# Antibody Fv replacements at the helical face of an ANTAR domain

The binder covers a mostly helical surface of an ANTAR domain-containing protein from Actinomycetospora. This surface combines aromatic and aliphatic side chains with acidic and basic ones.

Target sequence: MSDTAAGQVLPPHAITSATGILMERYDCTEDDATEVLIDWSLRTGVGLTDVVAWLIKDARSVPAGS

Starting antibody Fv: VH: EVQLQQSGAELVKPGASVKLSCKASGYTFTDYIMYWVKQRPGQGPEWIGEIDPETGDTKFNEKFKSKATLTVDKSSSTAYIQLSSLTSEDSAVYYCSSTLQGVIPGELLEYWGQGTTLTVSS VL: DVVMTQTPKFLLVSAGDRVTITCKASQSILVALAWYQQKPGQSPKLLIYYAIFRYTGVPDRFTGSGYGTDFTFTISAVQAEDLAVYFCQQERYLPYTFGGGTKLEIK

A model of the two together, with the target as the first chain:
């Protein structure tokens, strides 16, 4: 009953944006990119939402095609 | 400015023990893990282990678990590595290193001390 | 332990050349790879983390790439000041093992 609002579930577009960035940067699959996000969250102790937010912010501060 | 200042070179005899120090400044010592690295000439570095200065908890490369003891002194912001039962294989430069923990990046060897040269004469 | 095989062990190049150094992990480390520069008589300096991110102040001629087991470090146009030994390090599995190093000399 609380599985959508109370969990650590990110908005679908944020997750898709983050995996897309990782797929492009690392030339890896979407499953690989998801594993990277989860690994970063586990290694840092930072929630997945914050990892995704950081990655999206980082991508916006780097010129496209760099 | 973050600085890690290590103790001076040591010349010791086989079978002895030595304690090397690493004094941290420019950041909150107890907030960040302290790492130790061994580097022999012409070889890649070896990760020895780490200590959490707040709790004293350690993790080790199993290769060094019986060789090295890691401690800290919170009041002086100083980390120590004690190396026991020294042999010529322990002759190396020993580095301390620390990294900021945060959202991103994770654990890295971001700041490095200048290194302490240990020579074990045979 | 994860074995990091770094190649080549030695490079002699001219200023302006492109340098490529590789590290291969004995098992997948995802992207948990860092690159360090160690100039003669100095401690190592972090250049690249998470395989591709440049550390603060690192010039953009230094780049990294790779995923899984195969990683590449590139200097796009080598300068005389780049004379150093370069190391990779994996940080996914304890102990965090290093590559054997690549000595770069500029003629």
């Amino acid at each position: 009953m609380s599985d959508t609002a109370a969990g650590q579930v990110l908005p679908p577009h944020a997750i898709t944006s983050a995996t897309g960035i990782l797929m492009e940067r690392y030339d890896c699959t979407e499953d690989d990119a998801t594993e990277v996000l989860i690994d970063w969250s586990l290694r840092t102790g930072v929630g997945l939402t914050d990892v995704v937010a950081w990655l999206i912010k980082d991508a916006r501060s780097v010129p496209a095609g760099s | 400015e973050v600085q890690l200042q290590q103790s001076g070179a040591e010349l010791v005899k086989p079978g002895a023990s030595v304690k090397l120090s690493c004094k941290a400044s420019g950041y909150t010592f107890t907030d960040y893990i302290m790492y130790w690295v061994k580097q022999r000439p012409g070889q890649g570095p070896e990760w020895i282990g780490e200590i959490d200065p707040e709790t004293g908890d350690t993790k080790f490369n199993e290769k060094f678990k019986s060789k090295a003891t890691l401690t800290v002194d919170k009041s002086s912001s100083t980390a120590y590595i004690q190396l026991s039962s020294l042999t010529s294989e322990d002759s190396a430069v020993y580095y301390c290193s620390s990294t900021l923990q945060g959202v991103i990046p994770g654990e890295l060897l971001e700041y490095w001390g200048q290194g302490t040269t240990l020579t074990v004469s045979s | 332990d994860v074995v990091m095989t770094q190649t080549p062990k030695f490079l002699l190049v001219s200023a302006g050349d492109r340098v490529t150094i590789t590290c291969k992990a004995s098992q997948s480390i995802l992207v948990a790879l860092a690159w360090y520069q160690q100039k003669p008589g100095q401690s190592p300096k972090l250049l690249i983390y998470y395989a591709i991110f440049r550390y603060t102040g690192v010039p953009d001629r230094f780049t990294g790439s790779g995923y899984g087991t195969d990683f590449t470090f590139t200097i796009s146009a080598v300068q005389a000041e780049d004379l150093a030994v370069y190391f990779c390090q994996q940080e996914r599995y304890l102990p965090y093992t290093f590559g054997g190093g690549t000595k770069l000399e500029i003629k």

Binder residues are marked HC (heavy chain) or LC (light chain), and unmarked residues belong to the target. Numbering is sequential along each chain rather than following an antibody scheme. All structures and outcomes are computed, and none has been confirmed by experiment. Each design is made from, and compared with, the best so far, called the template.

Initially, CDR-L1 and CDR-L2 lie against Tyr26, Val36 and Trp40, while CDR-H3 reaches Trp54. CDR-L3 forms salt bridges with Glu35 and Arg43, and framework residue LC Tyr67 rests on Cys28, Asp32 and Val36.

## The surface around Tyr26 and Trp40

Design 1 introduces LC Ala51→Phe in CDR-L2, and predicted binding is reduced. The alanine only grazes Tyr26, and the phenylalanine variant yields no reliable pose. There may be too little room for a ring between LC Tyr50 and LC Ile52, which both lie against Tyr26. The template is kept.

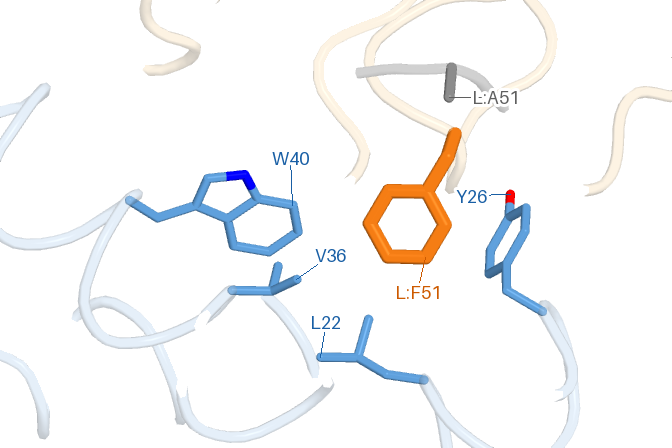
LC Ala51→Phe near Leu22, Tyr26, Val36 and Trp40, with the old side chain gray, the new one orange and target residues blue. These views use one predicted model apiece and draw its polar contacts as dashes; only those that persist from model to model count as bonds in the text.

Design 2 combines HC Val103→Ile (CDR-H3), LC Leu30→Met (CDR-L1) and LC Glu91→Gln (CDR-L3), leaving predicted binding essentially unchanged. HC Ile103 reaches Trp54, whereas the valine only skims Thr44 and Val46. LC Met30 keeps Glu35 but exchanges Asp39 for Val36. LC Gln91 retains the backbone hydrogen bond to Arg43 and, being neutral, loses the salt bridge. Added packing may offset that loss. The set is not adopted.

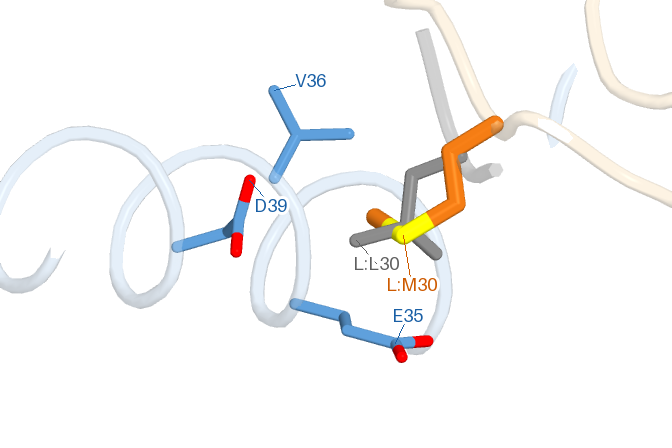
LC Leu30→Met beside Glu35, Val36 and Asp39.

In design 3, HC Val103→Gly, LC Leu30→Tyr and LC Tyr50→Glu are predicted to be tolerated, with no clear gain. LC Glu50 trades packing on Trp40 for a hydrogen bond to it and a salt bridge with Arg43, while its backbone still binds Tyr26. LC Tyr30 touches Asp39 but not Glu35, HC Gly103 contributes little, and LC Glu91 loses its hydrogen bond to Arg43. Gains and losses appear to balance, and the template stands.

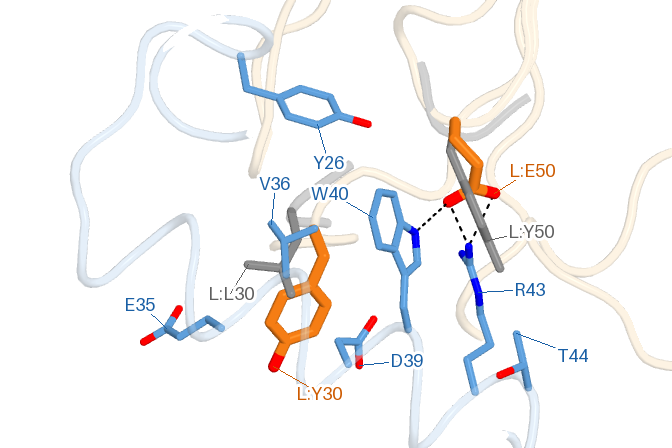
LC Tyr50→Glu and LC Leu30→Tyr with Tyr26, Glu35, Asp39, Trp40 and Arg43.

Design 4 makes two CDR-L2 replacements, LC Tyr50→Leu and LC Phe53→Ile, and the modelled interface improves. The leucine preserves both the backbone bond to Tyr26 and the packing on Trp40. The isoleucine keeps Trp54 but gives up the phenylalanine's contacts with Trp40 and Asp58. Meanwhile, the HC Val103 backbone gains a hydrogen bond to Trp40, and HC Pro105 meets Thr44. Smaller side chains may let CDR-H3 settle closer, although neither replacement is tested alone. This becomes the template.

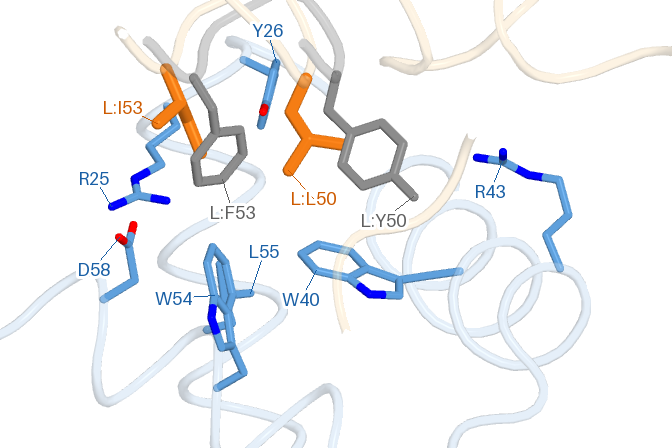
LC Phe53→Ile and LC Tyr50→Leu among Tyr26, Trp40, Arg43, Trp54 and Asp58.

Design 5 carries HC Leu108→Arg (CDR-H3), LC Val31→Thr (CDR-L1) and the reversion LC Leu50→Tyr, and is predicted to bind better. Threonine resembles valine in shape, so it still fits against Tyr26 and Val36, while its hydroxyl allows a hydrogen bond to Trp40. That bond appears as the one from HC Val103 disappears. The restored tyrosine packs on Arg43 as well as Trp40, and HC position 108 has no persistent target contact before or after. The new hydrogen bond is a plausible but unisolated contributor. All three replacements are carried forward.

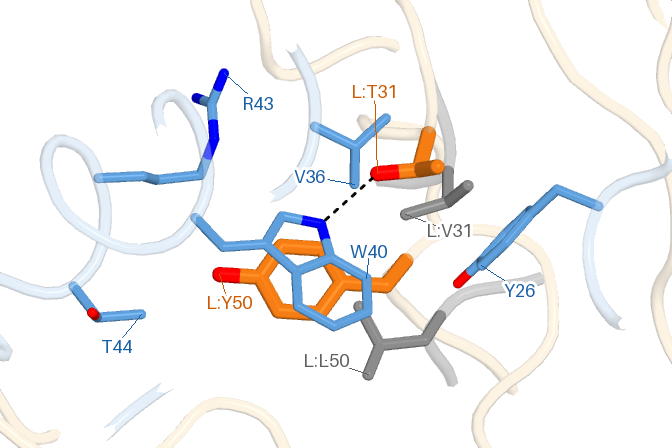
LC Leu50→Tyr and LC Val31→Thr with Tyr26, Val36, Trp40 and Arg43.

Design 6 pairs HC Ile104→Met (CDR-H3) with LC Thr31→Asn, and the modelled interface deteriorates sharply. LC Asn31 still packs on Tyr26 and Val36, but its hydrogen bond goes to Tyr26 instead of Trp40. HC Met104 keeps Trp54 and swaps Val46 for Trp40, and LC Tyr50 leaves Arg43. Losing the threonine's bond or introducing a more flexible side chain could each be costly. The pair is discarded.

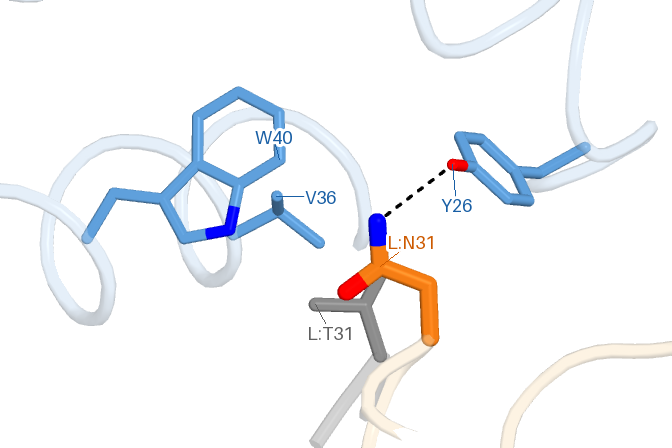
LC Thr31→Asn beside Tyr26, Val36 and Trp40.

## CDR-H3 between Thr44 and Trp54

Design 7 introduces HC Gly102→Asp and HC Pro105→Ala in CDR-H3, with LC Arg92→Asn in CDR-L3. The set is predicted to be severely damaging. The proline packs on Trp40, Val51 and Trp54, whereas the alanine holds no stable contact. HC Asp102 loses even the glycine's light touch on Thr44 and Val46. LC Asn92 replaces a salt bridge to Glu35 with a hydrogen bond to Arg43. Vacating the proline's hydrophobic site is a likely cause, though not a separable one. The template is retained.

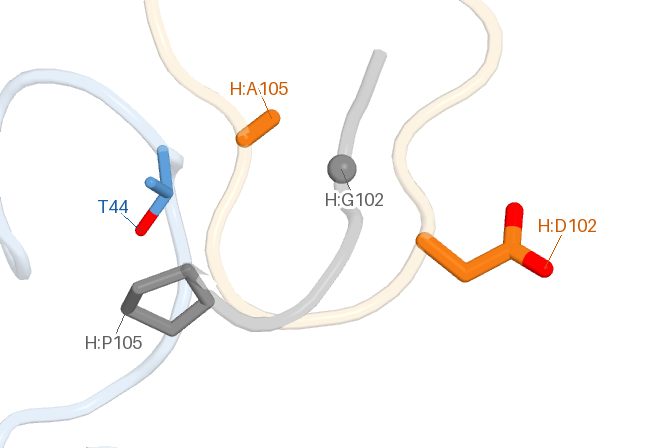
HC Pro105→Ala and HC Gly102→Asp with Thr44, the old binder superposed on the new pose.

Design 8 contains only HC Gly102→Asn, which is predicted to strengthen binding. Where glycine merely brushes the target, asparagine makes a backbone-to-backbone hydrogen bond with Thr44. Because this bond does not use the side chain, asparagine probably helps by favoring a suitable loop conformation. The replacement enters the template.

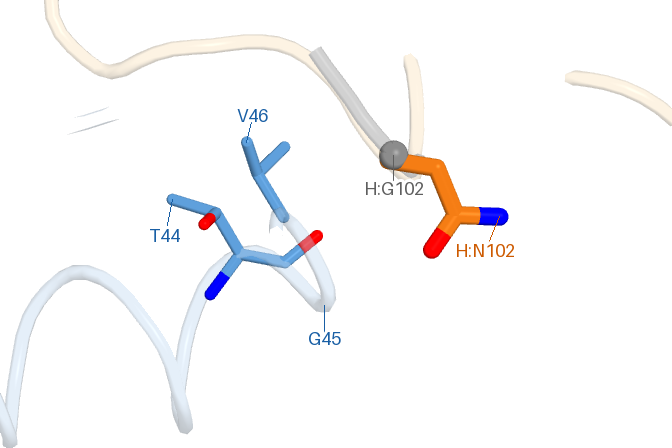
HC Gly102→Asn next to Thr44, Gly45 and Val46.

With HC Asn102→His, HC Pro105→Ala and LC Ile52→Glu (CDR-L2), design 9 is predicted to bind far worse. No dependable pose emerges, so only the original contacts can be described. The replacements affect the backbone bond to Thr44, the proline's hydrophobic packing, and the isoleucine that lies on Arg25 and Tyr26. Any of these might account for the decline, and none of the replacements is kept.

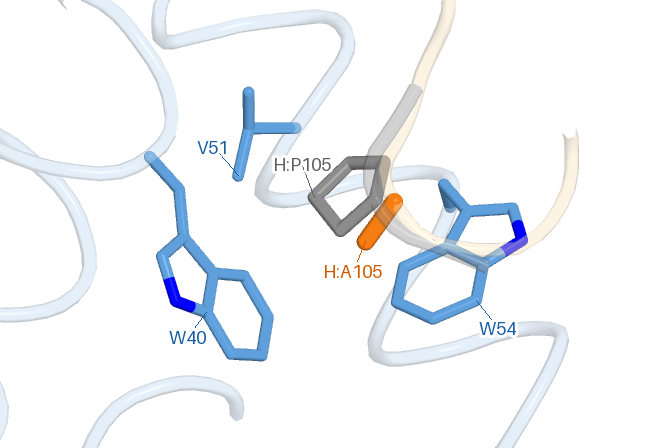
HC Pro105→Ala with Trp40, Val51 and Trp54.

Design 10 makes the single replacement HC Pro105→Leu, and predicted binding is greatly reduced. Leucine still touches Trp40 and Trp54 but misses Val51, and HC Asn102 loses its bond to Thr44. A new hydrogen bond from LC Tyr50 to Arg43 does not compensate. Hydrophobicity alone is evidently insufficient: the proline ring probably both fits this site and holds the loop in shape. Proline stays.

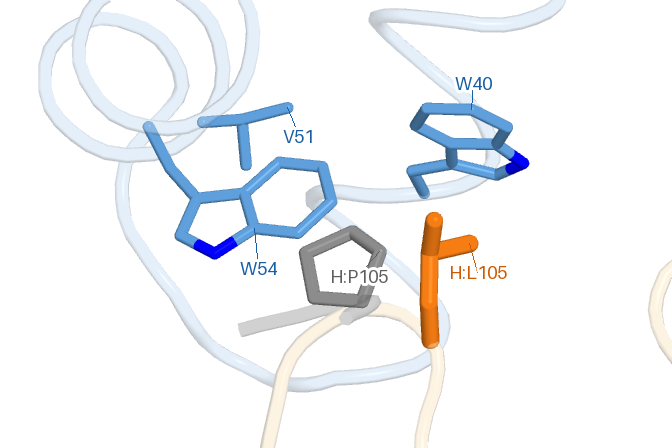
HC Pro105→Leu against Trp40, Val51 and Trp54.

## The helix from Glu35 to Arg43 and its flanks

In design 11, LC Leu30→Asn is predicted to weaken binding. Leucine lies across Glu35 and Asp39, while asparagine has only marginal contact with Glu35. Although both target residues are acidic, they seem to offer a packing surface here, which a small polar amide covers poorly. This fits the tolerance of methionine and tyrosine in earlier combinations. The template keeps leucine.

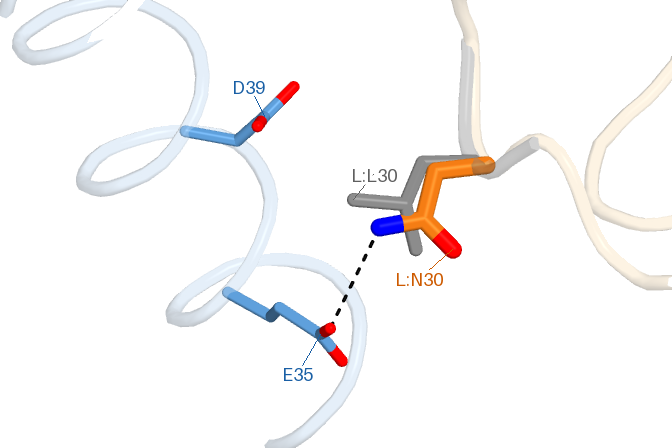
LC Leu30→Asn beside Glu35 and Asp39.

Design 12 combines HC Gly106→Thr (CDR-H3), LC Ala32→Asp (CDR-L1) and LC Glu91→Trp, and the modelled interface deteriorates markedly. In the template, the glycine lies at the edge of Trp54, the alanine skims Arg43, and the glutamate's backbone bonds to Arg43. The variant cannot be placed with confidence. Crowding by larger side chains, or repulsion between the new aspartate and Asp39, are possible explanations. The set is dropped.

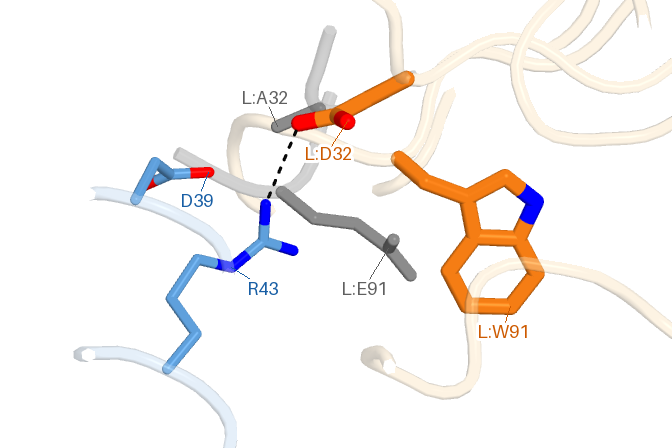
LC Ala32→Asp and LC Glu91→Trp near Asp39 and Arg43.

For design 13, HC Asn102→His together with LC Leu30→His is predicted to be strongly damaging. Again no reliable pose is found. The replacements alter both the residue bonded to Thr44 and the one covering Glu35 and Asp39. Histidine at HC position 102 is shared with design 9, which makes it suspect, but it is never tested alone. The template is unchanged.

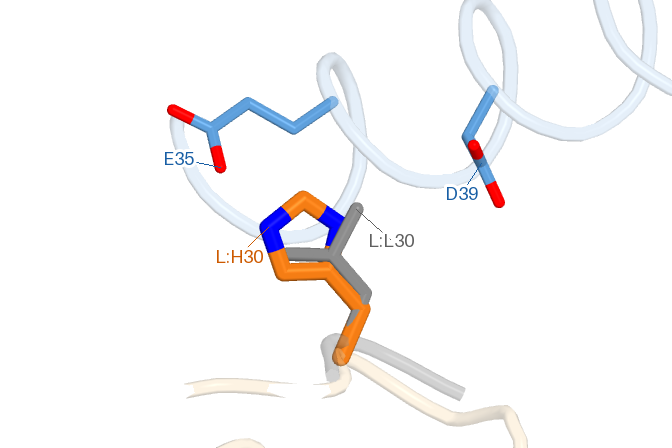
LC Leu30→His with Glu35 and Asp39.

Design 14 introduces LC Tyr50→Val and LC Ile53→Val, and is predicted to bind worse. LC Val50 keeps the backbone bond to Tyr26 but no longer reaches Trp40, and LC Val53 loses the isoleucine's slight contact with Trp54. CDR-H3 also shifts: HC Asn102 releases Thr44, and Val51 passes from HC Pro105 to HC Leu-sized neighbor Ile104. Valine may be too short at position 50, where tyrosine, leucine and glutamate all engage Trp40. Neither replacement is retained.

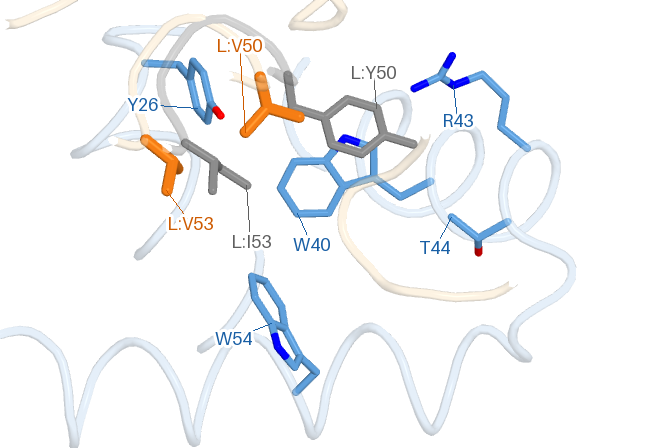
LC Tyr50→Val and LC Ile53→Val with Tyr26, Trp40, Arg43 and Trp54.

Design 15 carries HC Ile104→Leu, LC Ala32→Ser and LC Arg92→Tyr, and predicted binding is improved. The template's arginine forms a salt bridge with Glu35 but also sits near the like-charged Arg43. Tyrosine gives up the bridge, removes that repulsion, packs on Asp39 and Arg43, and bonds to Arg43 through its backbone. HC Leu104 keeps Trp54 but leaves Val46, and LC Ser32 lightly touches Asp39 and Arg43. The tyrosine offers the clearest explanation, although its contribution is not isolated. All three are adopted.

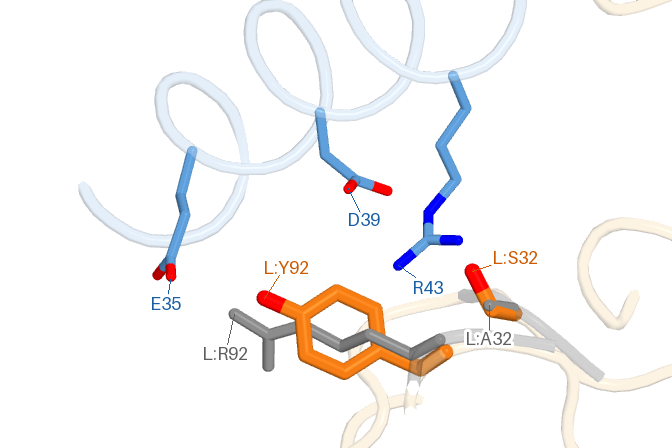
LC Arg92→Tyr and LC Ala32→Ser with Glu35, Asp39 and Arg43.

## The complete interface

Design 15 is the best overall, with a confidently modelled interface and much better predicted binding than the start. It carries HC Gly102→Asn, HC Ile104→Leu, HC Leu108→Arg, LC Val31→Thr, LC Ala32→Ser, LC Phe53→Ile and LC Arg92→Tyr.

Final sequence: VH: EVQLQQSGAELVKPGASVKLSCKASGYTFTDYIMYWVKQRPGQGPEWIGEIDPETGDTKFNEKFKSKATLTVDKSSSTAYIQLSSLTSEDSAVYYCSSTLQNVLPGERLEYWGQGTTLTVSS VL: DVVMTQTPKFLLVSAGDRVTITCKASQSILTSLAWYQQKPGQSPKLLIYYAIIRYTGVPDRFTGSGYGTDFTFTISAVQAEDLAVYFCQQEYYLPYTFGGGTKLEIK

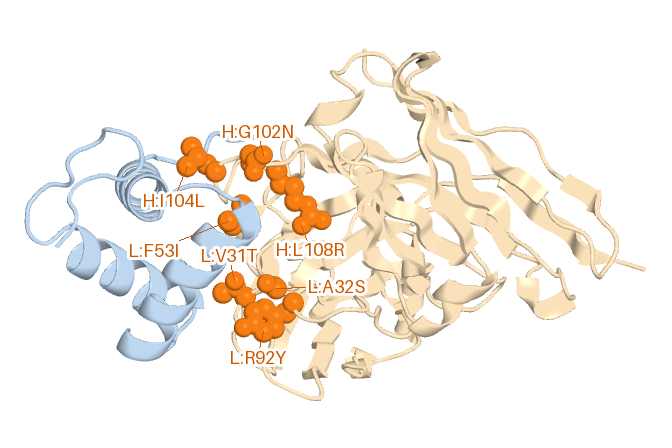
The final complex, with the target pale blue, the binder pale orange and side chains that differ from the start as orange spheres.

On the heavy chain, the predictions favor proline at HC 105 against Trp40, Val51 and Trp54, a branched hydrophobic residue at HC 104 on Trp54, and asparagine at HC 102, whose backbone bonds to Thr44. The single replacements support this proline and asparagine directly.

On the light chain, they favor a packing side chain such as leucine at LC 30 and one long enough to reach Trp40 at LC 50. The best combination also has a small hydroxyl-bearing residue at LC 31 bonded to Trp40, and a neutral aromatic at LC 92 over Asp39 and Arg43. LC Ile52 and LC Tyr67 cover the Tyr26 side, while the backbones of LC 50 and LC 91 bond to Tyr26 and Arg43.

The predictions disfavor a bulky ring at LC 51, a small polar amide at LC 30 and replacement of HC Pro105. Histidine or aspartate at HC 102 also warrants caution, though that evidence comes only from combinations. Overall, this surface appears to reward close packing and backbone hydrogen bonds more than salt bridges.